The target is an SDR family oxidoreductase from Chitinophagaceae.

Target sequence: MAVYGGSKTTPRYIVDVLSKEIGYRGVTVNSIIPFAVDHSGIFAEAGSYPELRKSLIDSCPMKRLAEVEDVANIADFFASDLSSFVNGQHLLVNGGATQ

Starting minibinder: ETIEFFVFRMEEEDADRVIEEVEALGAEIISKDRDIRRWVKKYEDSEIYIFIRYKDESSSSSFVRVNFAVRANEENFKKLLKIIFKIIASVFFN

Structure prediction before any mutation:
């Protein structure tokens, strides 16, 4: 449960409320909470923050940071017909890292 | 600082109304491609990014992707969620 405190699970009410209120229109709404994304933000420059980067990688079961494509692929999935009955979900895209 | 993505799958007609509200908010268009349009609404130290991805012309489906990406500190995050909620509510709760 330590992971929940780190991700700040404070009310994600937009997803919870909207999924219930507008689902009758066939609309879905979901959220994506990514792990640290390589080559972006503080990691945009090669070699930036090497100790933090290593610590995050070591803490991740998949032993890497997320890539932009990892997030983009899930967004595409949530917008596709393959996920038409997936509604109101909060998905951590984190390679099994709890933070 | 928090970043979170909110992904909607909605009818194109509803997405058009969302765009109207996004533009009324004062969001600035930052790209306009054939299938994708993107806006940003900037605040002091936070942003809402909005983008729409249309399906191609051969699709019979009228559902499109509307994404909101929020970058904000924890204090401002809730405020930006309320803005997104008001946009969506104005389209669907009339």
């Amino acid at each position: 449960m330590a992971v929940y405190g780190g991700s700040k699970t404070t009310p994600r009410y937009i997803v919870d409320v909207l999924s219930k209120e507008i689902g009758y229109r066939g609309v879905t709404v979901n959220s994506i909470i990514p792990f640290a994304v390589d080559h972006s933000g503080i990691f945009a420059e090669a070699g930036s923050y090497p100790e933090l980067r290593k610590s995050l990688i070591d803490s991740c079961p998949m032993k890497r940071l997320a890539e932009v494509e990892d997030v983009a692929n899930i967004a595409d999935f949530f917008a596709s017909d393959l996920s038409s009955f997936v509604n109101g979900q909060h998905l951590l895209v984190n390679g099994g890292a709890t933070q | 600082e928090t970043i979170e993505f909110f992904v909607f799958r909605m009818e194109e007609e509803d997405a058009d109304r969302v765009i109207e509200e996004v533009e009324a908010l004062g969001a600035e268009i930052i790209s306009k491609d054939r299938d994708i349009r993107r806006w940003v609404k900037k605040y002091e130290d936070s942003e809402i990014y909005i983008f729409i991805r249309y399906k191609d012309e051969s699709s019979s489906s009228s559902f499109v992707r509307v994404n909101f990406a929020v970058r904000a500190n924890e204090e401002n995050f809730k405020k930006l969620l309320k803005i997104i909620f008001k946009i969506i509510a104005s389209v669907f709760f009339n």

All structures here are computed models, so every effect on binding is a prediction, not a measurement.

## Val7Leu

Does Val7Leu, in the binder's first strand, compromise binding?

Result: No, predicted binding is intact. Like valine, leucine pairs its backbone with target Asn30 and rests against target Ile32, Ala75 and Phe78, although binder Arg9 loses touch with target Ala79. This hydrophobic patch seems to accept either aliphatic side chain. The starting sequence remains the working design.

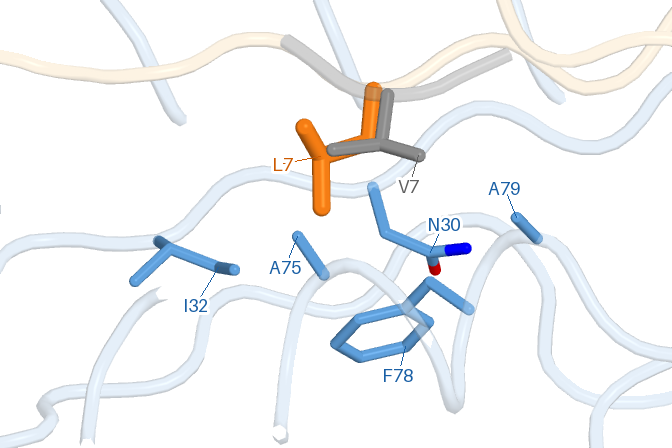
Val7Leu near target Asn30, Ile32, Ala75 and Phe78, with the old side chain gray, the new one orange and target residues blue. Dashes in these pictures mark polar contacts in a single prediction; the text counts only contacts that most of the models share.

## Leu81Ile

Is the binder worse after Leu81Ile, in its second helix?

Result: No, it is predicted to bind about as well. Leucine lies against target Tyr13, whereas isoleucine meets target Ile14. Trading one nonpolar contact for another appears to be an even exchange, and Leu81 stays.

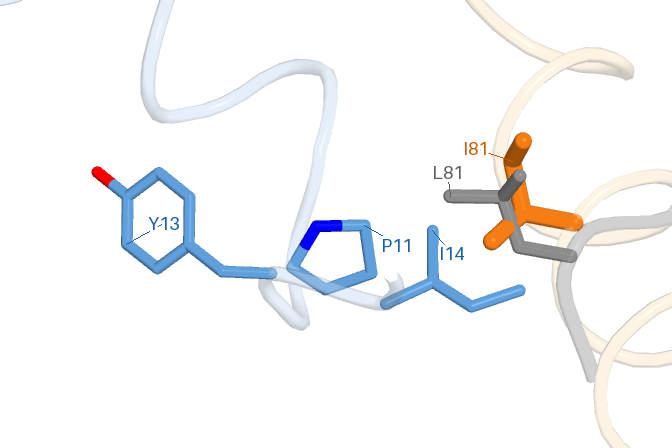
Leu81Ile beside target Pro11, Tyr13 and Ile14.

## Lys82Glu

Is Lys82Glu, also in the second helix, affinity-enhancing, affinity-reducing or neutral?

Result: Affinity-enhancing, by prediction. A backbone hydrogen bond between this position and target Tyr13 disappears, and glutamate makes no lasting target contact. Binder Leu81, however, gains packing against target Ile14, so the benefit may come indirectly from how the helix settles. This mutant becomes the working design.

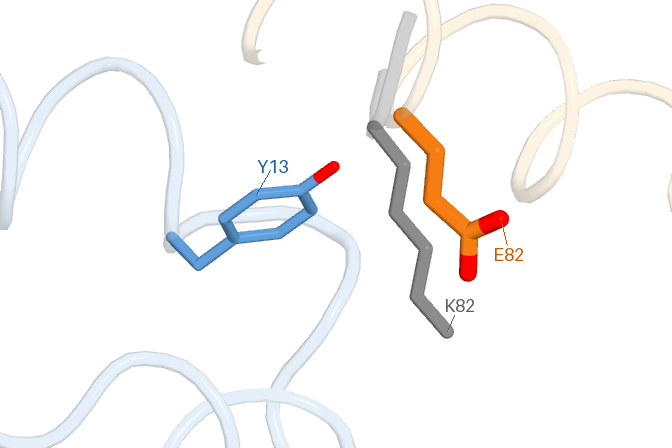
Lys82Glu near target Tyr13.

## Phe8Tyr

True or false: Phe8Tyr, in the first strand, would outperform the working design.

Result: False, it is predicted to fall far short. Phenylalanine nestles among target Leu18, Ile22 and Val29, while the tyrosine mutant cannot be placed reliably on the target. The added hydroxyl probably finds neither room nor a hydrogen-bond partner in this nonpolar cluster. Phe8 is kept.

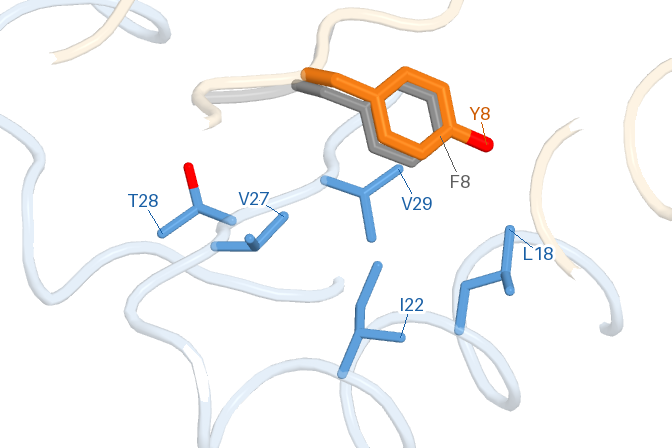
Phe8Tyr with target Leu18, Ile22 and Val29.

## Phe6Met, Arg9Asn, Asp14Met and Arg71Trp

If Phe6Met, Arg9Asn, Asp14Met and Arg71Trp were the only differences from the working design, would binding remain the same?

Result: No, predicted binding drops sharply, and no dependable pose emerges. Beforehand, first-strand Phe6 packs against target Ile14, Val15 and Ser31, while Arg9 forms a salt bridge with target Asp81. Asp14, in the binder's first helix, bridges to target Arg25, and fifth-strand Arg71 only grazes target Gly41. Removing an aromatic ring along with these charge pairs could explain the loss, but no single mutation can be blamed. None is retained.

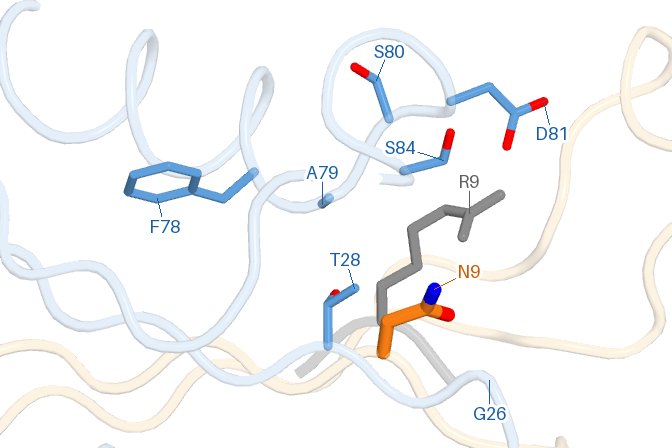
Arg9Asn near target Thr28, Ala79, Ser80 and Asp81.

## Phe8Leu

Is Phe8Leu, in the first strand, a gain-of-affinity mutation?

Result: No, it greatly reduces predicted affinity. Leucine still reaches target Val29 but gives up phenylalanine's contacts with target Leu18 and Ile22. Taken with the tyrosine mutant, this suggests a site that needs both the reach of a ring and a wholly nonpolar side chain. Phe8 stays.

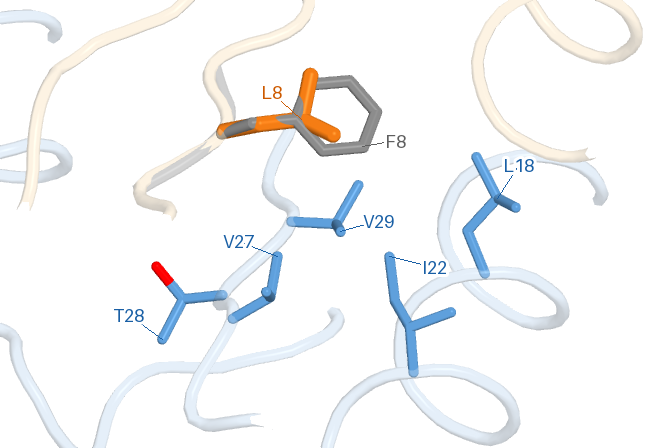
Phe8Leu with target Leu18, Ile22 and Val29.

## Arg9Ser

Does Arg9Ser, in the first strand, compromise binding?

Result: Yes, predicted binding is weaker. Serine preserves the backbone pairing with target Thr28. It loses arginine's salt bridge to target Asp81, hydrogen bond to the backbone of target Ser80 and packing against target Ala79. A long, positively charged side chain seems necessary to reach that group, so Arg9 remains.

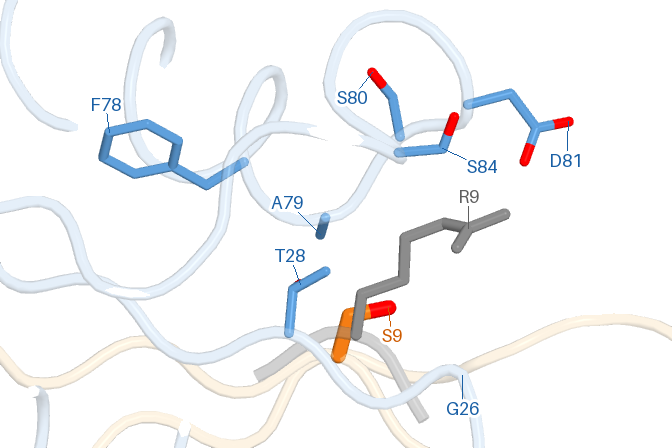
Arg9Ser near target Thr28, Ala79, Ser80 and Asp81.

## Arg65Met

Is the binder worse after Arg65Met, in its fifth strand?

Result: No, it is predicted to bind better. Arginine lies across target Ala75 and Ala79 and forms a salt bridge with target Asp76. Methionine gives up the charge pair but packs against all of these residues. A flexible nonpolar chain probably suits this alanine-rich helix face better than a charged one. The mutation joins the working design.

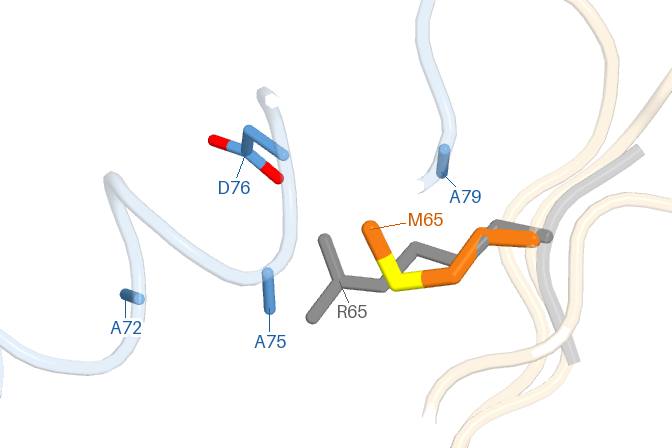
Arg65Met against target Ala75, Asp76 and Ala79.

## Met65Tyr

Is Met65Tyr, at the same position, affinity-enhancing, affinity-reducing or neutral?

Result: Strongly affinity-reducing, by prediction. Tyrosine leaves target Ala75 and Asp76, packing instead against target Ala79 and Ser80 and hydrogen-bonding to target Asp81. Meanwhile, binder Val7 loses target Ala75, and binder Arg9 loses its contacts with target Ala79 and Ser80. The rigid ring appears to disturb its neighbors more than its new bonds can repay. Met65 stays.

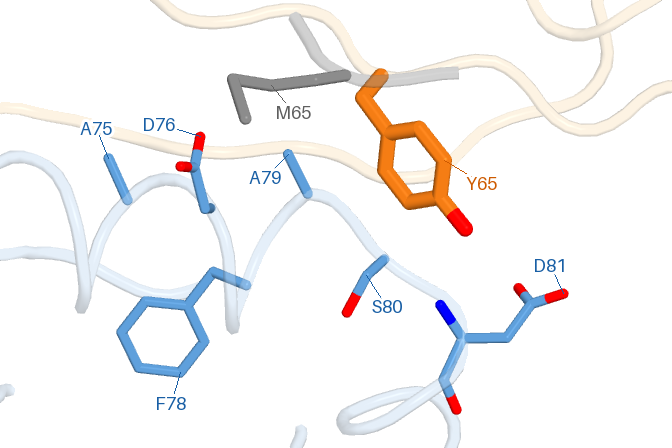
Met65Tyr near target Ala75, Asp76, Ala79, Ser80 and Asp81.

## Val7Asn

True or false: Val7Asn, in the first strand, would outperform the working design.

Result: False, it is predicted to do far worse. Asparagine keeps the backbone pairing with target Asn30 and the contact with target Phe78, but loses target Ala75. Binder Met65 also comes away from target Ala75 and Asp76. Since leucine is tolerated here, the likely problem is a polar amide in a hydrophobic patch. Val7 is kept.

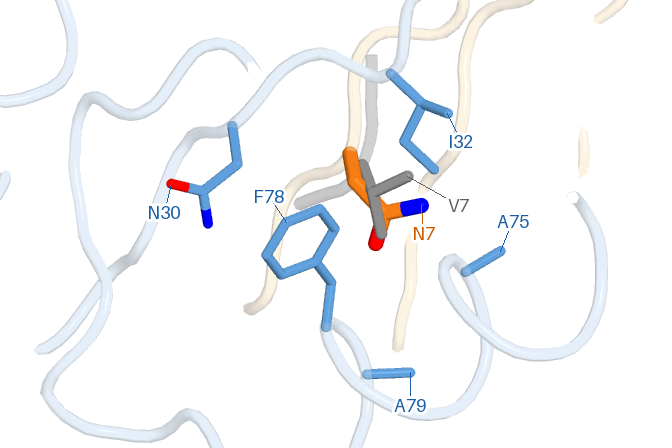
Val7Asn near target Asn30, Ala75 and Phe78.

## Phe93Tyr

If Phe93Tyr, at the end of the second helix, were the only change, would binding remain the same?

Result: Yes, predicted binding is about the same. Either ring rests on target Glu21 and Ile22. This site is probably more exposed than position 8, letting a hydroxyl face water at little cost. The working design keeps Phe93.

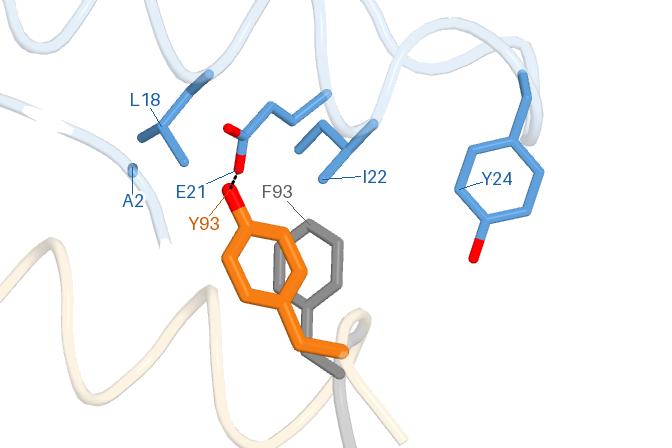
Phe93Tyr beside target Glu21 and Ile22.

## Glu74Lys

Is Glu74Lys, early in the second helix, a gain-of-affinity mutation?

Result: No, it reduces predicted affinity. Neither side chain holds a steady contact with the target, and binder Lys78 even gains a hydrogen bond to the backbone of target Ser7. The contacts do not explain the loss, though the charge reversal may matter. Glu74 stays.

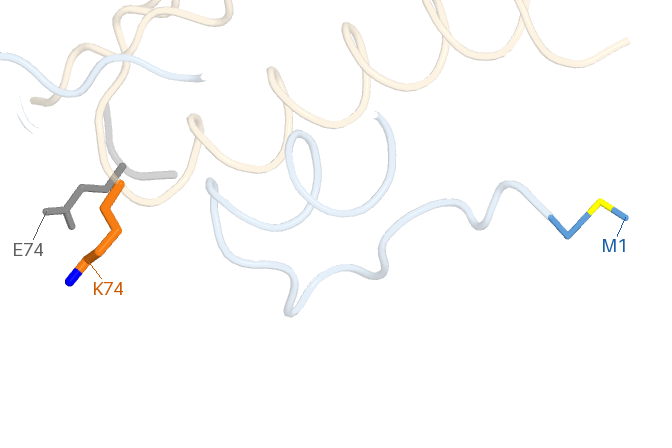
Glu74Lys with target Met1.

## Met10Ile

Does Met10Ile, in the first strand, compromise binding?

Result: No, predicted binding holds. Isoleucine covers target Val27 as methionine does, and binder Phe85 slips off target Val17 with no evident penalty. Either nonpolar shape seems adequate, and Met10 remains.

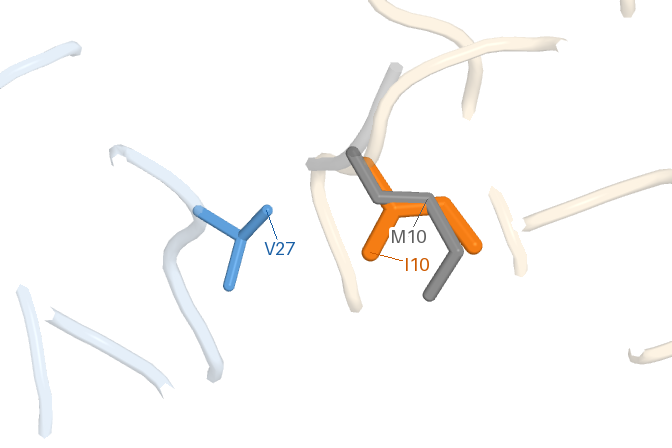
Met10Ile against target Val27.

## Phe6Ala

Is the binder worse after Phe6Ala, in its first strand?

Result: Yes, it is predicted to bind far worse. Phenylalanine packs against target Val15 and Ser31, whereas alanine only brushes target Val15 and Asn30. Binder Phe5 also loses its backbone pairing with target Ile32 and its contact with target Pro34, and binder Glu4 leaves target Ile33. The ring's bulk apparently holds this end of the strand in place, so Phe6 is kept.

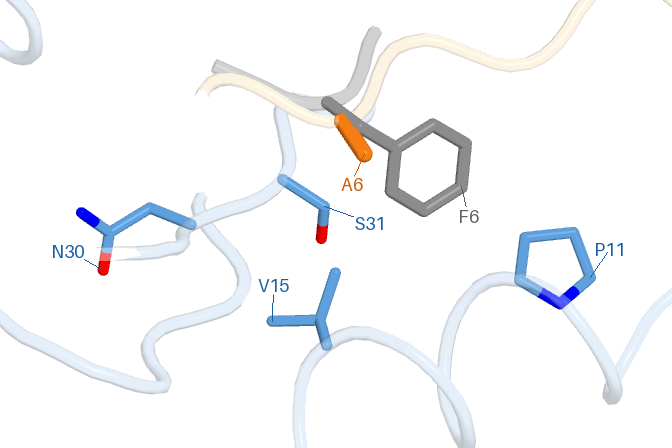
Phe6Ala near target Val15, Asn30 and Ser31.

## Ser59Gly

Is Ser59Gly, in a binder loop, affinity-enhancing, affinity-reducing or neutral?

Result: Neutral, by prediction. Neither residue engages the target consistently, which probably explains the tie, although binder Phe85 loses contact with target Val17. Ser59 stays.

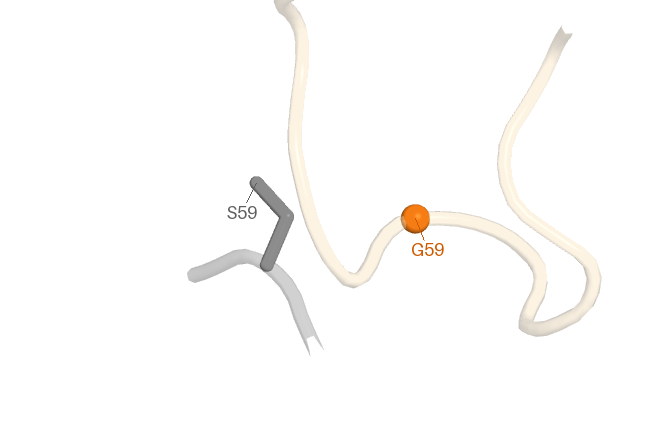
Ser59Gly, with the old binder laid onto the new pose and no target residue close enough to draw.

## Met10Arg

True or false: Met10Arg, in the first strand, would outperform the working design.

Result: False, it is predicted to do much worse. Methionine sits on target Val27, but the arginine mutant has no trustworthy pose. Given that isoleucine is accepted, charge is the likely obstacle, on a nonpolar spot close to the positive target Arg25. Met10 is retained.

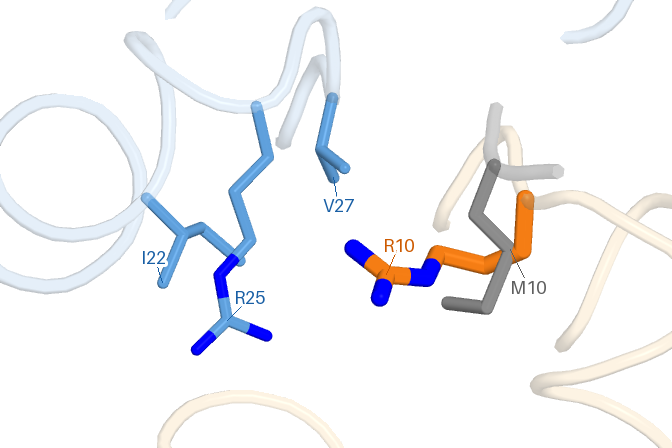
Met10Arg near target Ile22, Arg25 and Val27.

## Thr2Ile, Ile3Gln, Phe5Met and Lys78Glu

If Thr2Ile, Ile3Gln, Phe5Met and Lys78Glu were the only differences from the working design, would binding remain the same?

Result: No, predicted binding increases. In the binder's opening loop, Ile2 grazes target Pro34, where threonine has no steady contact. First-strand Gln3, like isoleucine, only skims target Ile33 and Pro34, and now Ile32 too. Met5 keeps the backbone pairing with target Ile32 and the contact with target Val71, but loses phenylalanine's packing on target Ile32 and Pro34.

In the second helix, Glu78 packs against and hydrogen-bonds to target Thr10, which lysine hardly reaches. That bond may help, but the gain belongs to the mutations as a set, and all are carried forward.

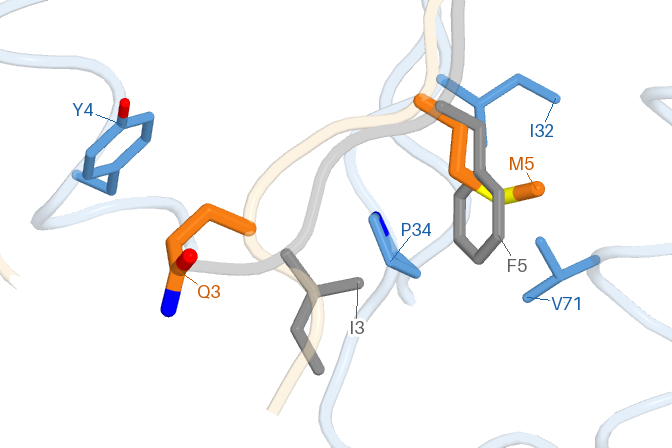
Phe5Met and Ile3Gln near target Tyr4, Ile32, Pro34 and Val71.

## What the target wants

The best design carries Thr2Ile, Ile3Gln, Phe5Met, Arg65Met, Lys78Glu and Lys82Glu, and is predicted to bind far better than the starting minibinder.

Final sequence: EIQEMFVFRMEEEDADRVIEEVEALGAEIISKDRDIRRWVKKYEDSEIYIFIRYKDESSSSSFVMVNFAVRANEENFEKLLEIIFKIIASVFFN

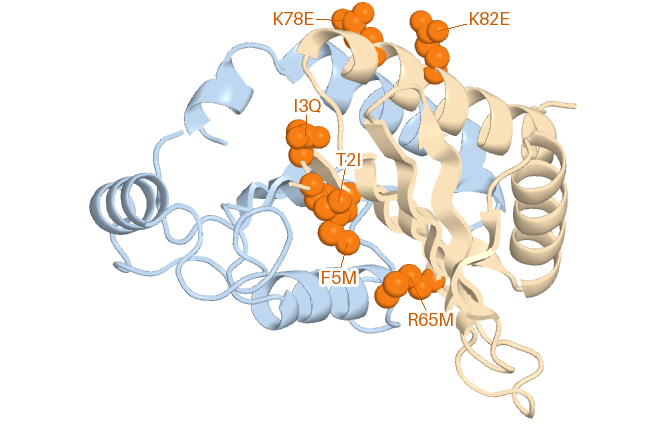
The whole final complex, with the target pale blue, the binder pale orange and side chains that differ from the start as orange spheres.

The predictions favor a binder strand that pairs, through the backbones of positions 5, 7 and 9, with target Ile32, Asn30 and Thr28. Along it they favor phenylalanine at 6 and 8, valine or leucine at 7, methionine or isoleucine at 10, and arginine at 9 to reach target Asp81. At binder position 65, flexible, nonpolar methionine best suits target Ala75 and Ala79.

In the final model, the binder's second helix lays hydrophobic side chains along the target from Thr10 to Val27, with some latitude at binder positions 81 and 93. Binder Asp14 and Arg53 pair with target Arg25 and Asp76, though neither is tested alone. Glutamate is favored over lysine at binder positions 74 and 82, and at 78 only as part of a group.

The predictions argue against shrinking binder residues 6, 8 or 9, putting polar or charged groups at 7, 8 or 10, and placing tyrosine at 65, even though it makes new hydrogen bonds.